# Substitutions in a minibinder against Csa5

The target is the type I-A CRISPR-associated protein Csa5 from Candidatus Bathyarchaeota archaeon.

Target sequence: MSKLYDLFSNPAVESFGRALRYALMTCEDYASLIELEYVETPVEFAESLKKFIRRYDACARRYERETGQRSYRPNEAELDELVRLTEEYKVRTVCSALIAHALVRPAKEE

Starting binder: MSKKRNWSPKEEKERRRMLSKLLEVIEMFKSIASEDGDEEMLEVLRRFERLLLENPNTVSIEEIKEIHIDVFKEVWRLSRR

The predicted pose of the binder on its target:
């Protein structure tokens, strides 16, 4: 779908997709990715981002402690942009783009 | 009907919603794999799709959840090979 591919190049989608990928590598929490597929409204999306960031921050602190390497976290402006995108695109499309970036696209950028 | 198919109307509605969502996810990954020319990923995704389409009235909510996770795991594995 052309709207999905438009989102693949969006910097906020790329940034958050990378964060999802690091969370998978660290915590292997596929169930949280599935939860994103069921988000249906911009309000639910904003709440899901907050929930994910809290879980991700805990994973990131453990990762940094155990490996001595820095983790990655989207900045506040990138998170705000993701919420704005759900007002312009279907929420489902934004969620799909994030999941696709986490599982497929961002691996080629590293 | 077996105990696995003795679902309330509310459970059947949710089961159909979850099945539809998983098939949509598989189609998204097939589209990406086709764009990338990744025939191995396409073959794996087609096998998941066939499993669901051949069992649309019998796959349980729990089985749909497990297959969803398996799809993500396989896409992840194949993307990193």
């Amino acid at each position: 779908m052309s709207k999905l591919y438009d989102l693949f190049s969006n910097p906020a989608v790329e940034s958050f997709g990378r964060a999802l990928r690091y969370a998978l590598m660290t915590c292997e929490d596929y169930a949280s990715l599935i939860e994103l597929e069921y988000v249906e409204t911009p309000v639910e999306f904003a709440e899901s981002l907050k929930k994910f960031i809290r879980r991700y921050d805990a994973c990131a602190r453990r990762y940094e402690r155990e490996t001595g390497q820095r983790s990655y976290r989207p900045n506040e402006a990138e998170l705000d942009e993701l919420v704005r995108l759900t007002e312009e695109y279907k929420v489902r499309t934004v969620c799909s783009a994030l999941i696709a970036h986490a599982l497929v696209r961002p691996a080629k950028e590293e | 009907m077996s105990k696995k198919r003795n679902w309330s109307p509310k459970e059947e509605k949710e089961r159909r919603r979850m099945l539809s969502k998983l098939l949509e996810v598989i189609e998204m990954f097939k589209s990406i794999a086709s764009e990338d020319g990744d025939e191995e990923m396409l073959e794996v995704l087609r096998r998941f799709e066939r499993l669901l389409l051949e069992n649309p009235n019998t796959v349980s909510i729990e089985e749909i959840k497990e297959i969803h996770i398996d799809v993500f795991k396989e896409v992840w594995r194949l993307s990193r090979r």

All structures and binding outcomes here are computational predictions, and none has been measured.

## Round 1

Q: Suppose Val75Trp were present. Would the starting design become a poorer binder?

A: Yes, a far poorer one is predicted. Val75, in binder helix 3, only grazes target Leu103 and Val104. With tryptophan, no reliable complex emerges, perhaps because the large ring is hard to accommodate.

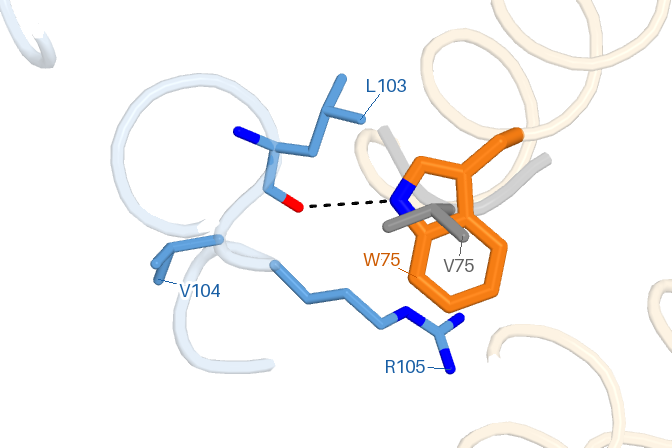
Val75Trp, with the old side chain gray, the new one orange, and target Leu103, Val104 and Arg105 blue. The close-ups each come from a single predicted structure, whose polar contacts are dashed; the text goes by what most predictions agree on, which may be fewer bonds.

## Round 2

Q: Is the starting design improved by Lys21Trp?

A: It appears not; predicted binding worsens. Lys21, in helix 1, lies against target Glu37 and Tyr38, near the like-charged Arg92. Tryptophan touches all three and still hydrogen-bonds to Glu37, but binder Val25 loses its Glu37 contact. Removing a positive charge beside that acid may be the cost.

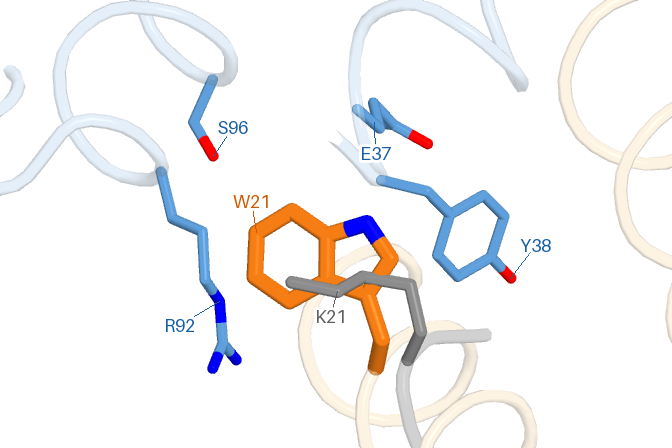
Lys21Trp beside target Glu37, Tyr38 and Arg92.

## Round 3

Q: How would binding shift if the binder took on Glu24Asp/Ser31Ala/Ser79Phe?

A: It is predicted to weaken sharply. Originally, binder Glu24 forms a salt bridge with target Arg92, Ser31 brushes target Tyr5, and Ser79 hydrogen-bonds to the target's Leu103 backbone. The variant cannot be placed reliably, and this round cannot separate the three effects.

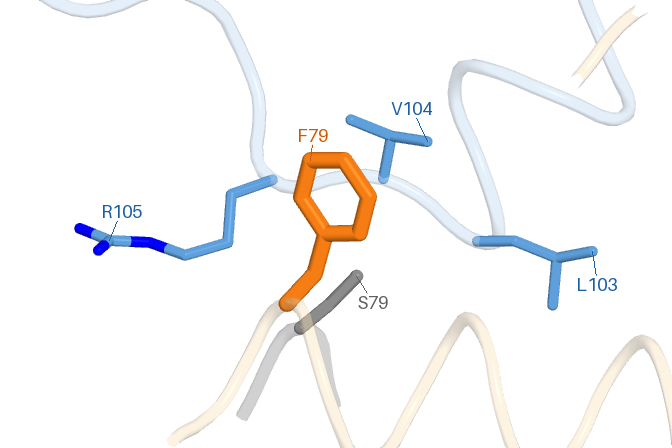
Ser79Phe near target Leu103, Val104 and Arg105.

## Round 4

Q: Suppose Phe29Asp were present. Would this become a poorer binder?

A: Yes, much poorer, by prediction. Phe29, in helix 1, covers target Leu103 and Val104. Aspartate leaves no convincing complex, plausibly because it puts a charge against these nonpolar side chains.

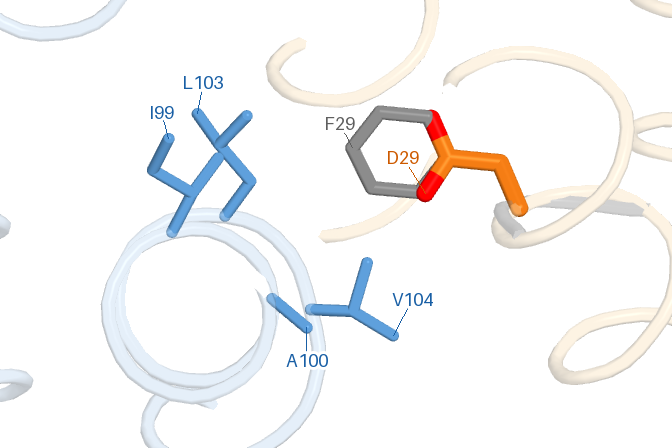
Phe29Asp overlaid on the earlier pose, near target Leu103 and Val104.

## Round 5

Q: Is this binder improved by Glu35Ile?

A: It appears so; predicted binding strengthens. Glu35, in helix 1, hardly reaches target Tyr5, whereas isoleucine rests against both Met1 and Tyr5, probably extending the hydrophobic interface. Binder Lys21 also trades its hydrogen bond to the target's Glu37 backbone for a salt bridge with Glu40. This variant becomes the parent, the best design so far and the basis for further substitutions.

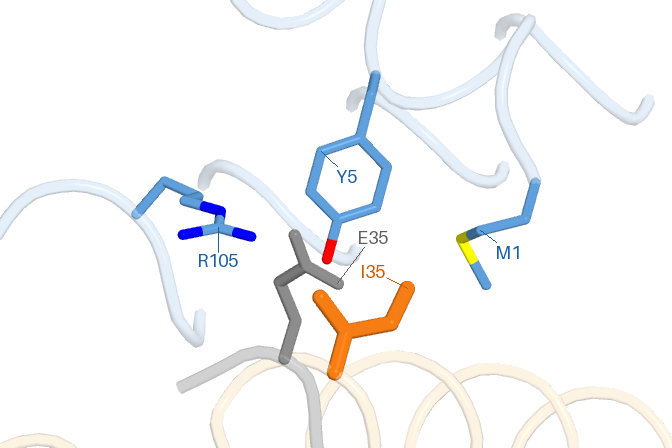
Glu35Ile beside target Met1 and Tyr5.

## Round 6

Q: How would binding shift if the parent took on Ser79Phe?

A: It is expected to weaken greatly. Ser79, in helix 3, now sits against target Val104, and phenylalanine leaves the binding arrangement uncertain. The ring may be too bulky here, which could also explain round 3.

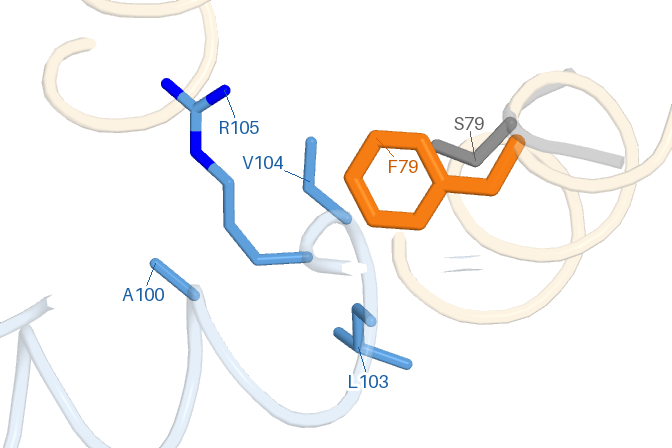
Ser79Phe overlaid on the parent's pose, near target Leu103 and Val104.

## Round 7

Q: Suppose Trp76Leu were present. Would the parent become a poorer binder?

A: No, a better one is predicted. In helix 3, leucine keeps tryptophan's contacts with target Leu24, Met25 and Leu103, but not target Arg21. Binder Ile32 and Met41 both gain contact with target Val104, suggesting that the smaller hydrophobic side chain lets the helices settle better. The parent now includes Leu76.

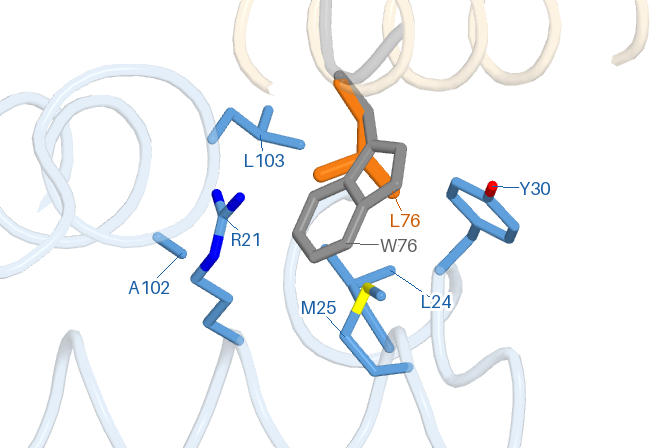
Trp76Leu among target Arg21, Leu24, Met25 and Leu103.

## Round 8

Q: Is the parent improved by Phe72Asp?

A: It appears not; computed binding worsens drastically. Phe72, in helix 3, fills a patch formed by target Tyr30, Leu33, Ile34, Ile99 and Leu103. Aspartate gives no dependable complex, probably because a short, charged group suits this oily surface badly.

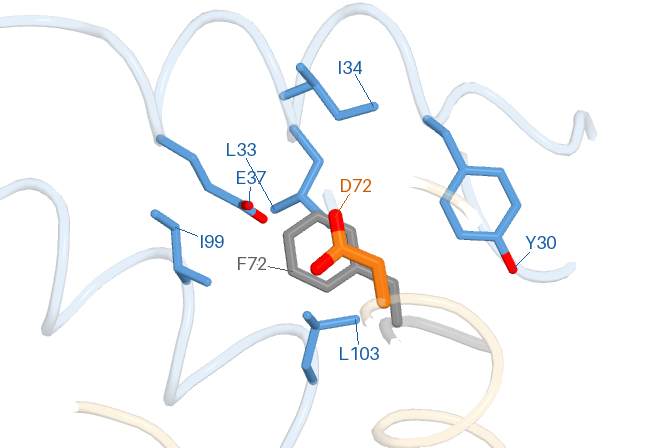
Phe72Asp among target Tyr30, Leu33, Ile34, Ile99 and Leu103.

## Round 9

Q: How would binding shift with Leu76Glu?

A: It is predicted to fall steeply. Glutamate hydrogen-bonds to target Tyr30 but gives up leucine's contacts with Leu24, Met25 and Leu103. Binder Ile32 and Met41 also leave target Val104. The polar bond apparently cannot repay the lost hydrophobic packing.

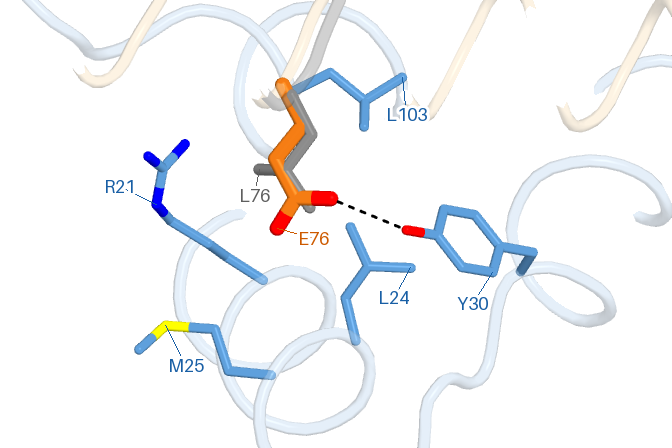
Leu76Glu near target Leu24, Met25, Tyr30 and Leu103.

## Round 10

Q: Suppose His68Trp were present. Would the parent become a poorer binder?

A: Yes, a much poorer one is expected. His68, in helix 3, nestles against target Ile34 and Glu37. Tryptophan yields no trustworthy placement, possibly because its double ring crowds them.

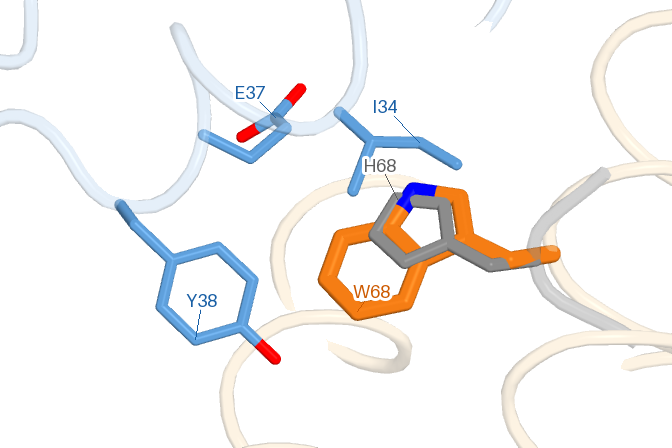
His68Trp beside target Ile34, Glu37 and Tyr38.

## Round 11

Q: Is the parent improved by Phe72Tyr/Val75Trp/Leu76Met?

A: It appears not; modelled binding worsens. Binder Tyr72 gains a hydrogen bond to target Glu37 but loses Ile99. Trp75 bonds to the target's Leu103 backbone and reaches Arg105, while Met76 retains only target Leu24. The binder shifts, breaking the salt bridges from its Lys21 and Glu24 to target Glu40 and Arg92. No single substitution can be blamed.

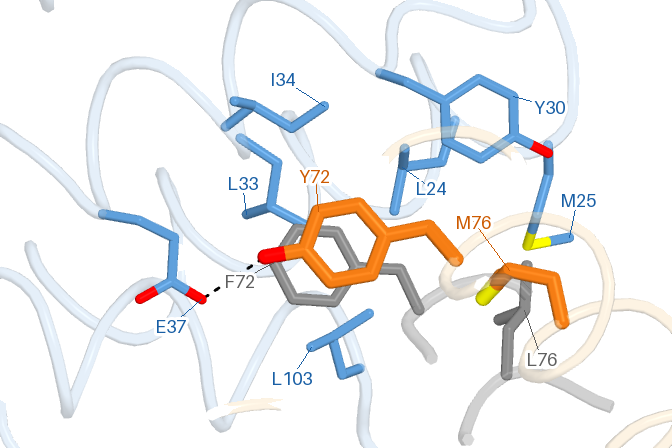
Phe72Tyr/Leu76Met near target Leu24, Tyr30, Glu37 and Leu103.

## Round 12

Q: How would binding shift if the parent took on Met18Leu/Val25Leu/Phe72Leu?

A: A large weakening is predicted. The parent's Met18 touches target Tyr38, its Val25 touches target Glu37, and its Phe72 fills the hydrophobic patch. The variant finds no reliable fit. All three positions stay nonpolar, so shape probably matters, though where is unresolved.

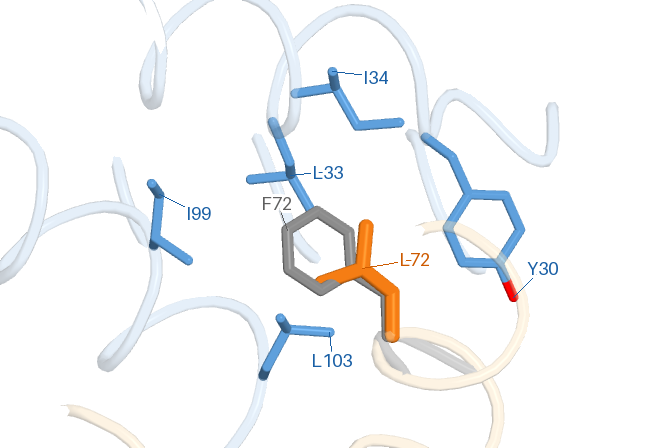
Phe72Leu overlaid on the parent's pose, near target Tyr30, Ile34 and Ile99.

## Round 13

Q: Suppose Lys21Met were present. Would the parent become a poorer binder?

A: Yes, a poorer one is predicted. Methionine keeps contact with target Glu37 and Tyr38 and adds Arg92, but loses the salt bridge to Glu40. As with tryptophan, extra packing seems not to replace the positive charge.

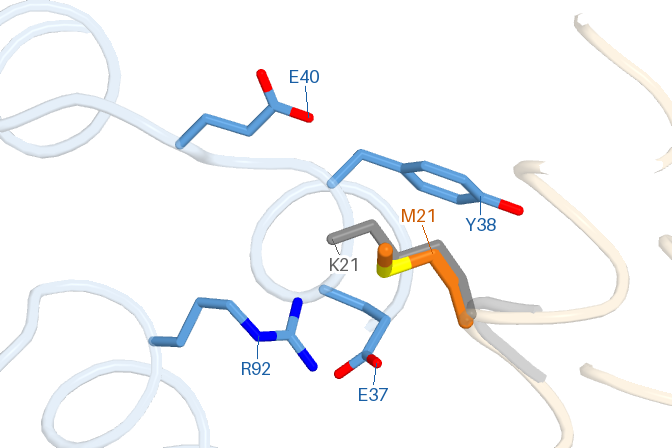
Lys21Met among target Glu37, Tyr38, Glu40 and Arg92.

## Round 14

Q: Is the parent improved by His68Tyr?

A: It appears not; predicted binding worsens greatly. Histidine fits against target Ile34 and Glu37, but tyrosine, like tryptophan, gives no credible complex. Both results suggest limited room for a larger ring.

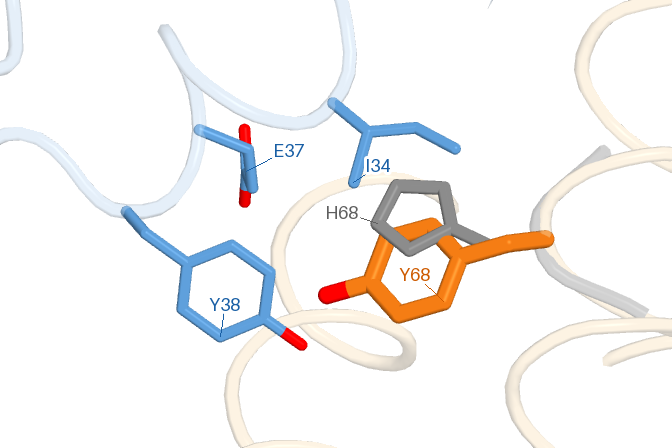
His68Tyr overlaid on the parent's pose, near target Ile34 and Glu37.

## Round 15

Q: How would binding shift with Lys21Arg/Ser31Lys/Ile69Leu?

A: It is predicted to strengthen. Binder Arg21 swaps lysine's salt bridge with target Glu40 for one with Glu37, and hydrogen-bonds to target Ser96 and the Glu37 backbone. Its broad guanidinium group can serve several partners at once. Binder Lys31 meets target Met1, which serine only skimmed, while Leu69 keeps target Tyr30 but loses Ile34.

Elsewhere, binder His68 gains a hydrogen bond to target Glu37, and binder Glu24 loses its bridge to target Arg92. This round cannot apportion credit, and all three substitutions enter the parent.

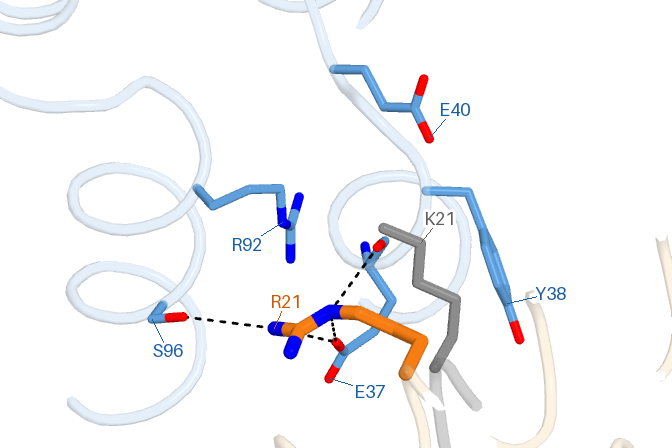
Lys21Arg among target Glu37, Glu40, Arg92 and Ser96.

## Round 16

Q: Suppose Ile32Gln were present. Would the parent become a poorer binder?

A: Yes, far poorer, by prediction. Ile32, in helix 1, contacts target Tyr5 and Val104. Glutamine leaves no well-defined complex, probably because its polar amide is ill suited to this hydrophobic spot.

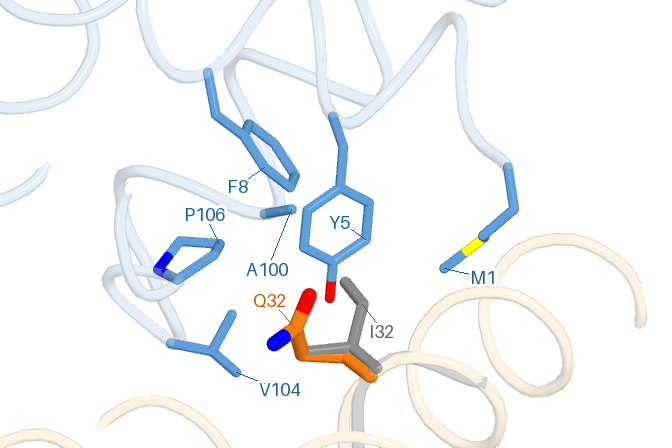
Ile32Gln overlaid on the parent's pose, near target Tyr5, Phe8 and Val104.

## Round 17

Q: Is the parent improved by Met28Phe/Phe29Tyr/Ile35Glu?

A: It appears not; computed binding worsens sharply. Binder Phe28 retains target Leu4, Ser96 and Ala100, Tyr29 adds a hydrogen bond to the target's Ala100 backbone, and Glu35 loses target Met1. Binder His68 also loses its hydrogen bond to target Glu37. Undoing round 5 may contribute, but its share is unknown.

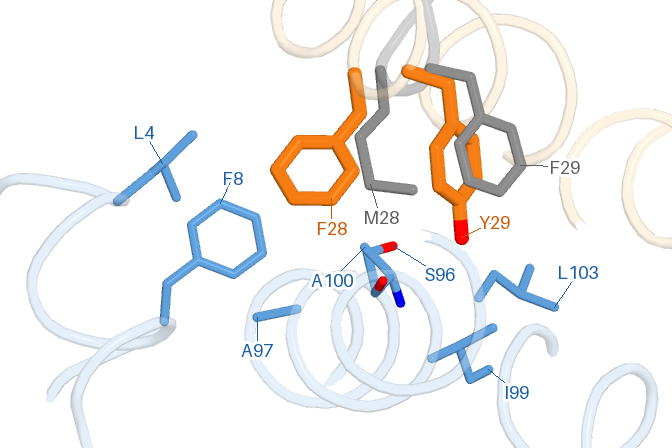
Met28Phe/Phe29Tyr near target Leu4, Ser96, Ala100 and Leu103.

## Round 18

Q: How would binding shift if the parent took on Arg21Lys?

A: It is expected to weaken severely. Without arginine's links to target Glu37 and Ser96, the binder has no reliable placement, which supports a major role for arginine in this parent. Earlier parents managed with lysine, however, so the contacts do not explain the size of the drop.

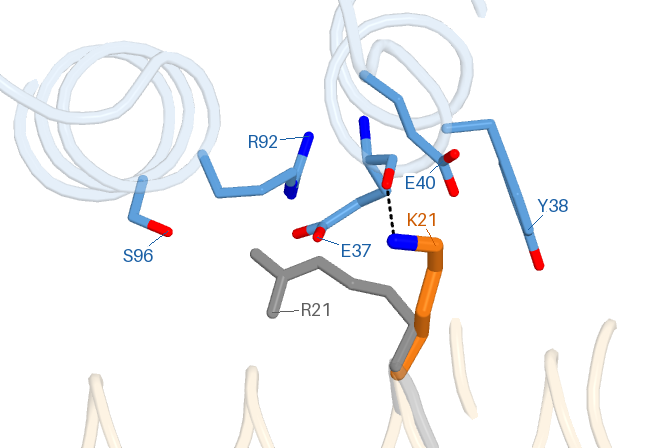
Arg21Lys among target Glu37, Tyr38, Arg92 and Ser96.

## Round 19

Q: Suppose Val25Arg/Phe72Met/Ser79Gln were present. Would the parent become a poorer binder?

A: Yes, a poorer one is predicted. Binder Arg25 gains a salt bridge to target Glu37 and a hydrogen bond to Ser96, but approaches the target's positive Arg92. Met72 loses target Glu37 and Ile99, and Gln79 loses the bond to the target's Leu103 backbone. Together, the losses seem to outweigh the gains.

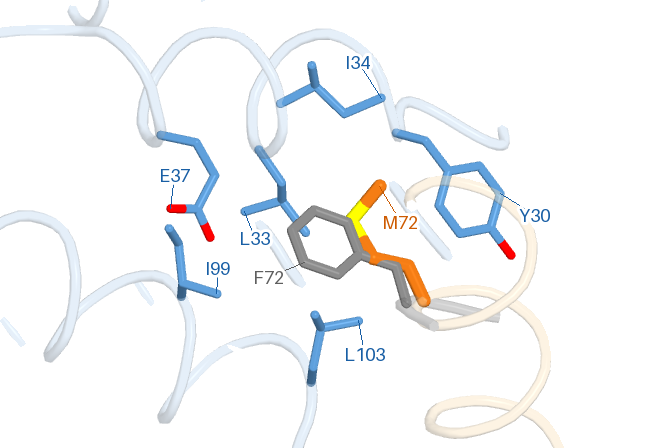
Phe72Met among target Tyr30, Glu37, Ile99 and Leu103.

## What this target wants

The best design comes from round 15. It carries Lys21Arg/Ser31Lys/Glu35Ile/Ile69Leu/Trp76Leu and is predicted to bind far better than the start, with a confidently modelled interface.

Final binder: MSKKRNWSPKEEKERRRMLSRLLEVIEMFKKIASIDGDEEMLEVLRRFERLLLENPNTVSIEEIKEIHLDVFKEVLRLSRR

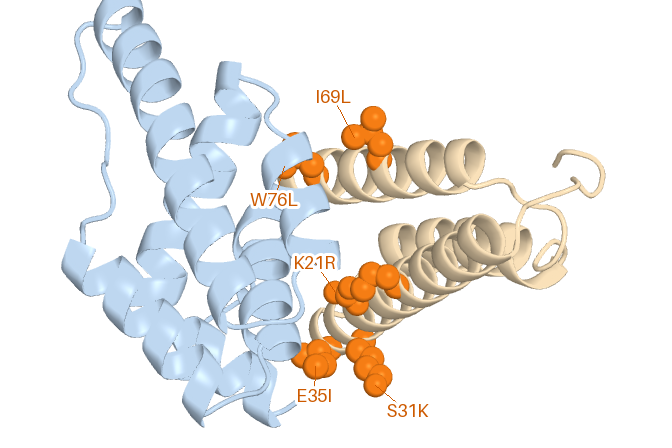
The final complex, with the target pale blue, the binder pale orange and the substituted side chains as orange spheres.

The predictions favor a hydrophobic face on binder helices 1 and 3. It places Phe72 in the patch around target Leu33 and Ile99, Phe29 and Ile32 against target Val104, and Ile35 against target Met1 and Tyr5. At binder position 76, near target Met25, leucine is preferred to tryptophan. Beside target Glu37, the predictions favor histidine at binder position 68 and a positive charge at 21, with arginine preferred in the final design.

They disfavor acidic side chains at binder positions 29, 35, 72 and 76, glutamine at 32, nonpolar replacements at 21, and bulky aromatic substitutions at 68, 75 and 79. New hydrogen bonds seldom appear to help when they cost hydrophobic packing at 72 or 76.